User: What surface does this nanobody cover on its target, a HopJ type III effector protein from Sphingobacterium?

Target: MKESELRTLLQAEVFQFSDVLDLVEREYTYIPTAFKNGAIENGKDENQGSARVLFLGYLHGLSKEDTLRLFGEYYVSVLNSPSGTDHQNIRQFIRYGWSAVSFEGDVLLEK

Starting nanobody: QVQLVESGGGLVQAGGSLRLSCAASGRLFRFAMMGWFRQAPGKEREFVAVVFLRTGSTDYAHSVKGRFTISRDNAKNTVYLQMNSLKPEDTAVYYCAVKGLPGGVLGYWYWGQGTQVTVSS

Computed backbone of the complex, before any changes:
Amino acid sequence: MKESELRTLLQAEVFQFSDVLDLVEREYTYIPTAFKNGAIENGKDENQGSARVLFLGYLHGLSKEDTLRLFGEYYVSVLNSPSGTDHQNIRQFIRYGWSAVSFEGDVLLEK
Amino acid sequence: QVQLVESGGGLVQAGGSLRLSCAASGRLFRFAMMGWFRQAPGKEREFVAVVFLRTGSTDYAHSVKGRFTISRDNAKNTVYLQMNSLKPEDTAVYYCAVKGLPGGVLGYWYWGQGTQVTVSS
């Protein structure tokens, strides 16, 4: 069920970051959780949109590219601004991928 | 407790190939992904390749993409690293690594003992 809904979303040509967060809210209990991504150490009160997207990709074994697509318009923004300094968790994940991602606990629990 | 056993290392001339294997055993977490890291003398351990065991999705370090291929055999709890077009800079101890599934301890890689790969010029 949850995997099918996520797969359906990824098959869509366009979707928003809020569509991903809405899916997460429907299907999971979210727990603020610290995580590392590339060179960034994020506290439990920091960048928790990224925590949810990255954990969702990890939970479902998504490729680096499919996980990046879950950032919606923010991924597109980063691609259009390669020298920018915003959205550092997206930029770090582009650079280092899954090898440099770790979570201090479960960000998402299945309902 | 997880046990990781690497094999397939050795000495090879530049341009040559090697195939590394890593078998996982023991009473284990269920694993999300397995992969390979390497460490050359005086350098930090660096990522080489990873595969998600459930989906087969892979990711590679830029320096090895196109030359190295990671694959899995879930029936044997084993992953392989096919290393082609080897260069002297690929010389390192290669470590098998695993990371657990959600719903348990998620966080850190669990490491094997390593296998030496030496590429002579």
């Amino acid at each position: 069920m949850k995997e099918s809904e996520l797969r359906t979303l990824l098959q869509a040509e366009v979707f928003q970051f809020s569509d991903v967060l809405d899916l997460v809210e429907r299907e999971y209990t979210y727990i603020p959780t610290a995580f590392k991504n590339g060179a960034i150490e994020n506290g439990k009160d920091e960048n928790q949109g990224s925590a949810r997207v990255l954990f969702l990709g990890y939970l479902h074994g998504l490729s680096k590219e499919d996980t990046l697509r879950l950032f919606g318009e923010y991924y597109v923004s980063v691609l259009n601004s390669p020298s920018g300094t915003d959205h550092q968790n997206i930029r770090q994940f582009i650079r280092y991928g899954w090898s440099a991602v770790s979570f201090e606990g479960d960000v998402l629990l299945e309902k | 407790q997880v046990q990781l056993v690497e094999s397939g290392g050795g000495l090879v001339q530049a341009g040559g190939s090697l195939r590394l294997s890593c078998a996982a055993s023991g009473r284990l977490f269920r694993f999300a992904m397995m992969g390979w890291f390497r460490q050359a003398p005086g350098k930090e351990r660096e990522f080489v390749a990873v595969v998600f065991l459930r989906t087969g999705s892979t990711d590679y370090a830029h320096s090895v993409k196109g030359r190295f291929t990671i694959s899995r055999d879930n029936a044997k709890n084993t992953v392989y690293l096919q290393m082609n077009s080897l260069k002297p800079e690929d010389t390192a101890v290669y470590y098998c690594a695993v990371k657990g599934l959600p719903g348990g301890v998620l966080g850190y890689w669990y490491w094997g003992q390593g296998t030496q790969v030496t590429v002579s010029s």

Expert: It covers a patch of helices, strands and loops, including the target's aromatic Y58 and W98 and exposed backbone at G61. Numbering runs sequentially along each chain, not by an antibody scheme. All structures and binding effects here come from evaluating modelled complexes, not from measurement. Each round is compared with the parent, the best design so far.

User: True or false: D to I at position 59 with G to L at 103 binds less tightly than the parent.

Expert: True, it is predicted to bind far less tightly, and no reliable pose emerges. The binder's D59 in CDR2 grazes target K64, while its G103 in CDR3 makes a backbone hydrogen bond to target D106. Losing the charge or crowding that turn could be responsible.

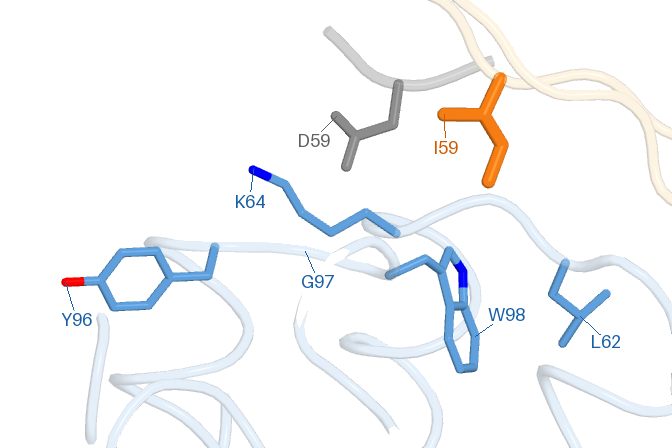
D to I at position 59 near target K64 and W98, with the old side chain gray, the new orange and target residues blue. Here and below, any dashes link polar atoms that lie close in one sampled model; some don't hold up in repeat predictions, and the text doesn't count them.

User: Should I prioritize S to G at position 57, G to P at 100 and L to E at 106?

Expert: No, predicted binding falls sharply, with no dependable pose. The binder's S57 and G100 hydrogen-bond to target G61 and Y58, respectively. Glycine drops the hydroxyl, proline restricts the backbone, and glutamate brings negative charge near target E104 and D106. Any could hurt.

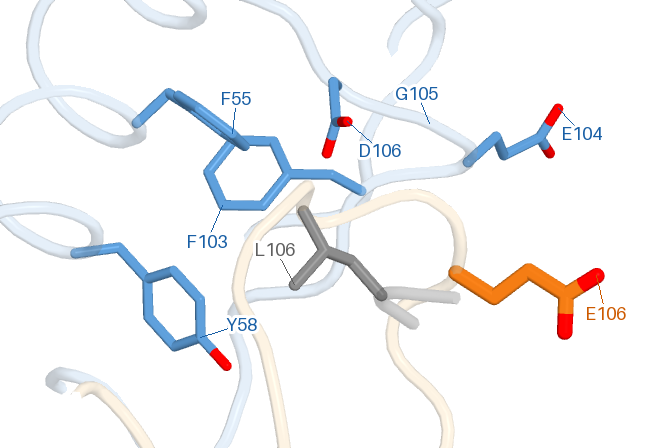
L to E at position 106, overlaid on the parent's pose near target F103, E104 and D106.

User: How does binding shift with M to Y at position 33 and S to Y at 57?

Expert: It is predicted to shift far downward, leaving placement uncertain. The binder's M33 in CDR1 rests against target Y58 and W98, and S57 against target S63. Rigid rings may not fit either space.

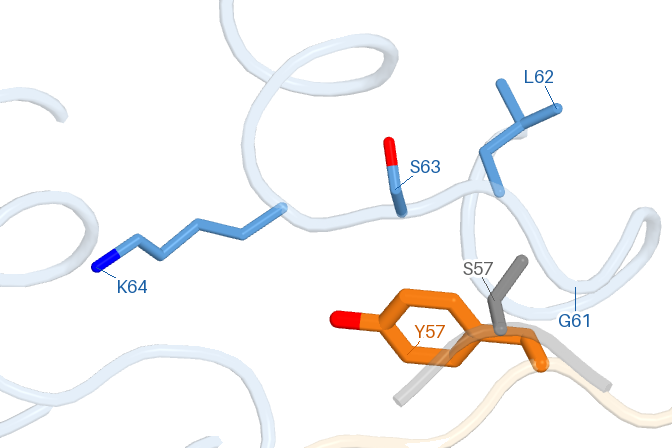
S to Y at position 57 beside target G61, L62 and S63.

User: Imagine only M to Q at position 33 and D to Q at 59. How would affinity compare?

Expert: Expected affinity is much lower, again without a trustworthy pose. Glutamine puts a polar amide against the target's rings and removes the charge near target K64. The effects can't be separated.

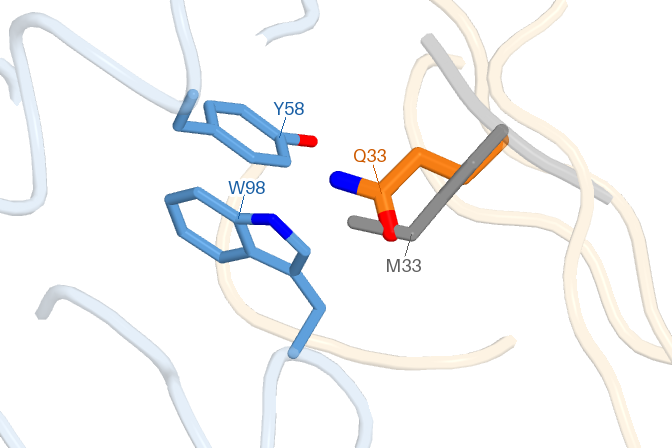
M to Q at position 33, overlaid on the parent's pose by target Y58 and W98.

User: True or false: R to F at position 54 with G to M at 107 weakens binding.

Expert: False, predicted binding is roughly equal, so the parent stays. Binder position 54 loses its salt bridge to target E3, while M107 gains packing against target F103. The two may offset each other.

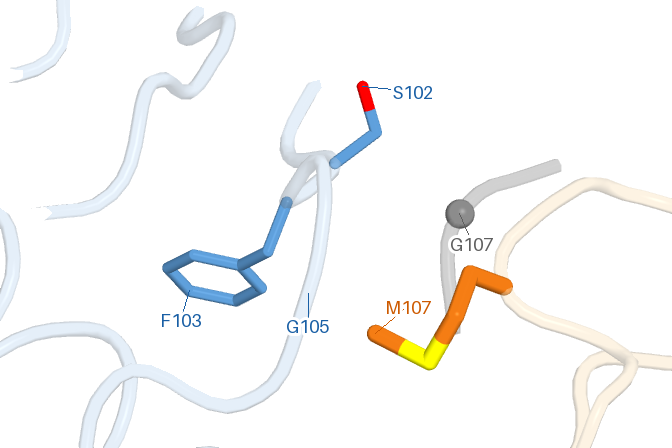
G to M at position 107 near target S102, F103 and G105.

User: Should I prioritize F to N at position 31 with V to L at 105?

Expert: Yes, predicted binding rises, and this becomes the parent. The binder's N31 touches target L59, whereas F31 had no lasting contact, and R54 gains a hydrogen bond to that leucine's backbone. Neither residue at 105 holds a contact here. Some packing on target Y58 and F55 disappears, so the contacts only partly explain the gain.

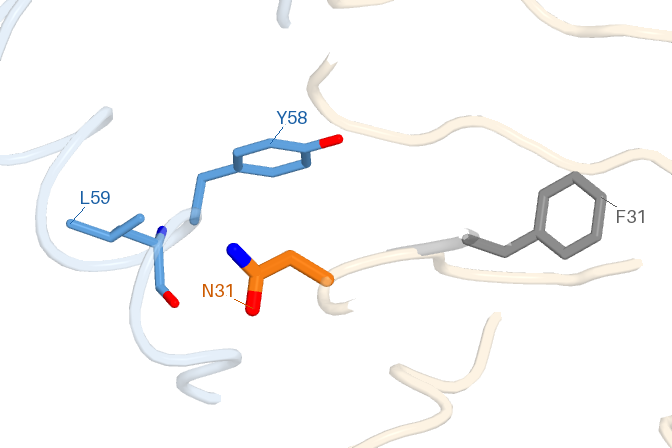
F to N at position 31 near target Y58 and L59, with the old binder overlaid on the new pose.

User: How does binding shift with F to S at position 29, S to N at 57 and Y to F at 108?

Expert: Upward in the prediction, and all three carry forward. The binder's N57 keeps the hydrogen bond to target G61's backbone and packs against L62 as well as S63. That extra reach plausibly helps, though it isn't isolated. Positions 29 and 108 make no stable contact, and binder G100 loses its bond to target Y58.

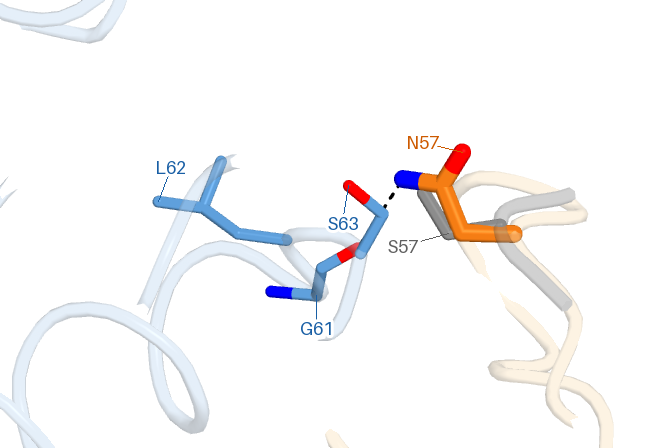
S to N at position 57 beside target G61, L62 and S63.

User: Imagine F to I at position 52 with T to F at 55. How would affinity compare?

Expert: Modelled affinity is far lower. The binder's F52 spans target Y58, G61 and W98, but isoleucine misses G61. Phenylalanine at 55 reaches target Y58 and L59 but cannot replace threonine's hydrogen bond to G61. The pose moves, and despite new contacts elsewhere, binder R54 loses its salt bridge.

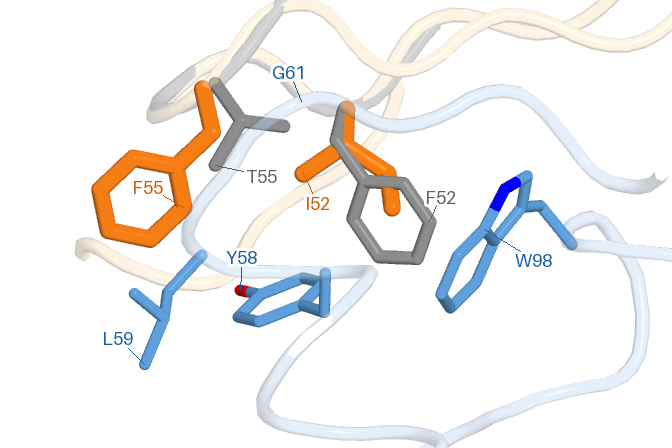
F to I at position 52 and T to F at 55 near target Y58, G61 and W98, with the old binder overlaid on the new pose.

User: True or false: F to S at position 52 with T to A at 55 binds less tightly.

Expert: True, by a wide predicted margin, with no credible pose. Removing both the ring and threonine's hydroxyl probably leaves CDR2 little grip around target G61.

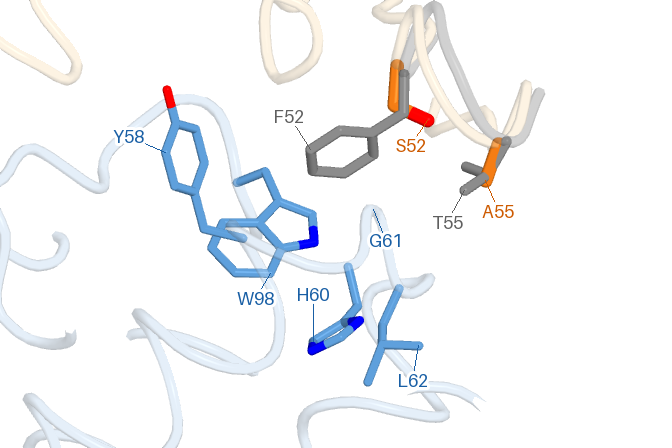
F to S at position 52 and T to A at 55 near target Y58, G61 and W98.

User: Should I prioritize K to Q at position 99 with G to E at 100?

Expert: No, predicted binding falls. The binder's Q99 keeps lysine's hydrogen bond to target V101's backbone, and E100, like glycine, only brushes target Y58. Elsewhere, binder L101 gains packing, but N31, R54 and L106 lose contacts, suggesting the loops settle less well.

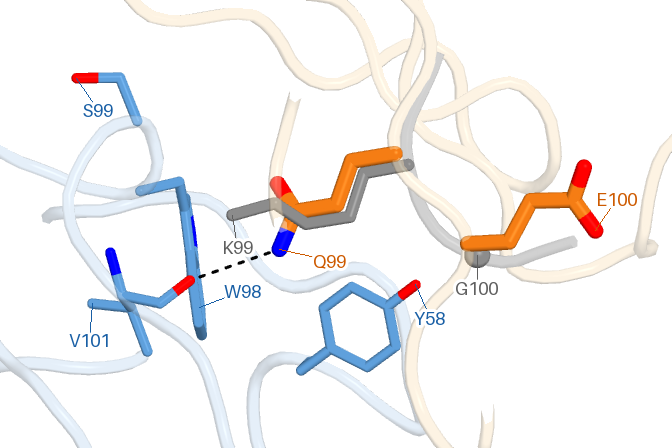
K to Q at position 99 and G to E at 100 near target Y58 and V101.

User: How does binding shift with N to F at position 57 and W to N at 109?

Expert: Steeply downward in the prediction, with no convincing pose. The binder's N57 and W109 hydrogen-bond to the target backbone at G61 and S99, respectively. Phenylalanine cannot make such a bond, and this is another ring at 57 in a poorly faring variant.

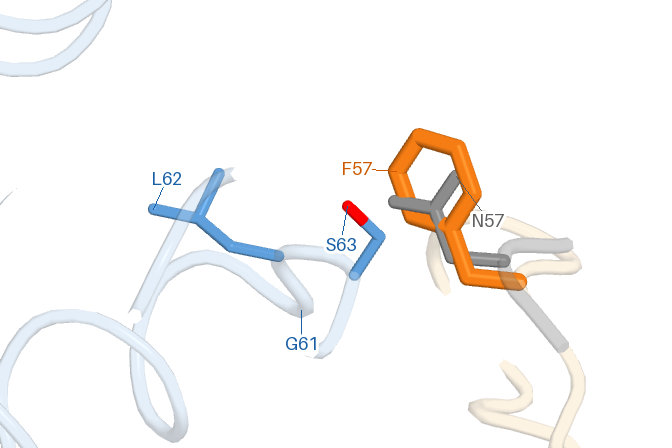
N to F at position 57 beside target G61, L62 and S63.

User: Imagine T to A at position 58 with K to Q at 99. How would affinity compare?

Expert: Predicted affinity is higher, making this the parent. Binder position 58 has no steady contact either way, and Q99 now only skims target V101. However, binder L106 gains a backbone-to-backbone hydrogen bond with target F103. Since Q99 appears in both, the earlier decline may owe more to glutamate at 100.

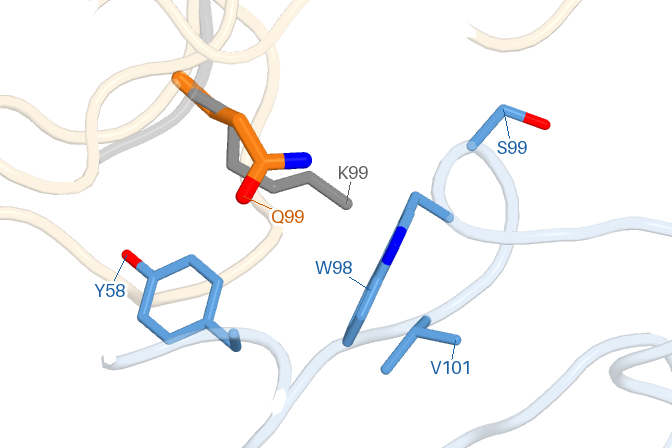
K to Q at position 99 near target Y58 and V101.

User: True or false: R to L at position 30, F to V at 52 and G to Y at 107 together weaken binding.

Expert: True, greatly so in the prediction. Position 30 stays out of contact, and valine at 52 retains only target G61, losing Y58 and W98. The binder's Y107 packs against target F55, Y58 and F103 and hydrogen-bonds to D106, but binder L106 loses its own hold there. Tyrosine may simply displace a useful neighbour.

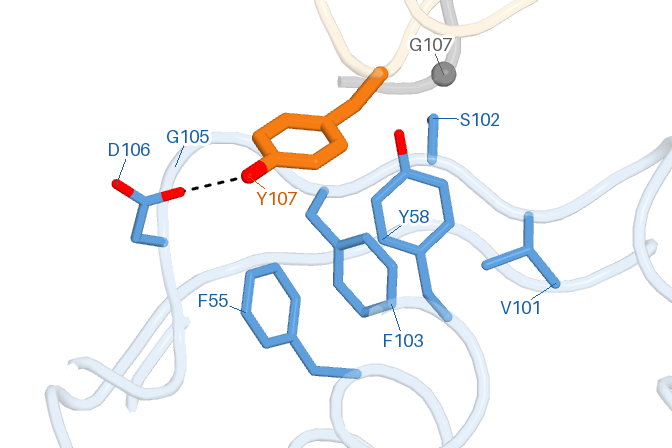
G to Y at position 107 among target F55, Y58, F103 and D106.

User: Should I prioritize D to L at position 59 with L to D at 106?

Expert: No, expected binding drops heavily, and the pose is unresolved. The binder's L106 lies against target F55, Y58 and F103, a greasy surface ill-suited to aspartate. Leucine at 59 also removes the charge beside target K64.

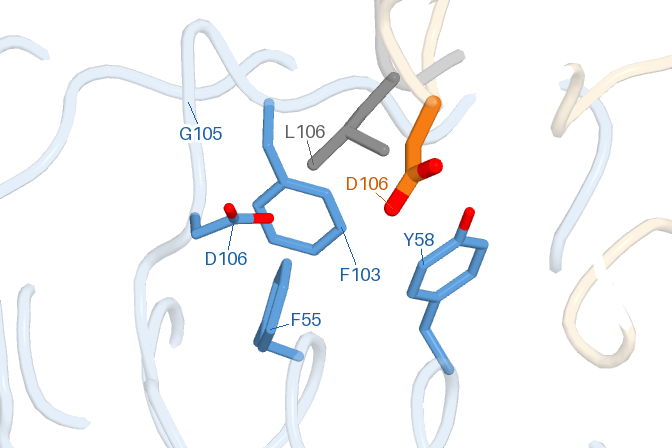
L to D at position 106, overlaid on the parent's pose near target F55, Y58 and F103.

User: How does binding shift with F to L at position 52 and N to G at 57?

Expert: Far downward, as modelled. Leucine misses target Y58, and glycine gives up asparagine's contacts along target G61 to S63. Binder W109 also loses its hydrogen bond. New salt bridges to target E3 and K64 apparently cannot compensate.

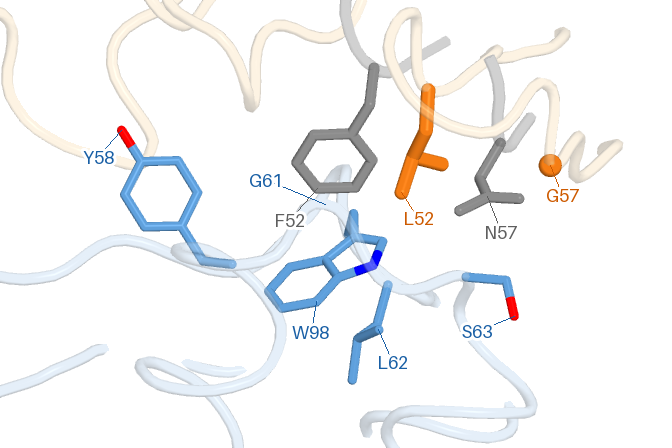
F to L at position 52 and N to G at 57 near target Y58, G61 and S63.

User: Imagine G to Q at position 100 with W to Q at 109. How would affinity compare?

Expert: Computed affinity is higher, and both mutations stay. The binder's Q100 merely grazes target Y58, and Q109 loses tryptophan's bond to target S99. The pose shifts: binder D59 and Q99 gain hydrogen bonds to the target backbone at W98 and V101, respectively, and R54 meets target H60, while L106 lets go. Any benefit seems indirect.

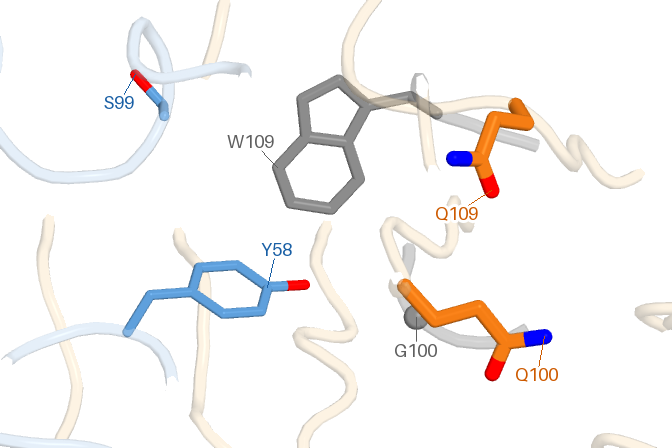
G to Q at position 100 and W to Q at 109 near target Y58 and S99.

User: Which design is best overall, and what does this target want?

Expert: That last variant, predicted to bind far better than the start, with a confidently modelled interface.

Final nanobody: QVQLVESGGGLVQAGGSLRLSCAASGRLSRNAMMGWFRQAPGKEREFVAVVFLRTGNADYAHSVKGRFTISRDNAKNTVYLQMNSLKPEDTAVYYCAVQQLPGGLLGFQYWGQGTQVTVSS

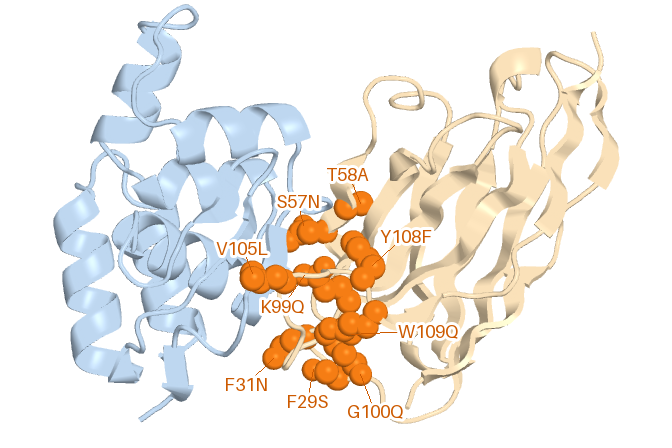
The final complex, target pale blue and binder pale orange, with side chains that differ from the start as orange spheres.

The predictions favor hydrophobic cover for the target's rings: binder M33 and F52 on Y58 and W98, L101 on F55 and Y58, and L105, in the final pose, on F35 and F103. Binder F47 and F108 rest against target S99.

They also favor polar side chains that meet the target's backbone: binder T55 and N57 at G61, D59 at W98, and Q99 at V101. Binder R54 pairs with target E3, though one variant does about as well without it.

They disfavor smaller residues at binder position 52, glycine or rings at 57, replacing M33 or D59, and acids at 100 or 106. Because every round combines mutations, these are patterns rather than isolated effects.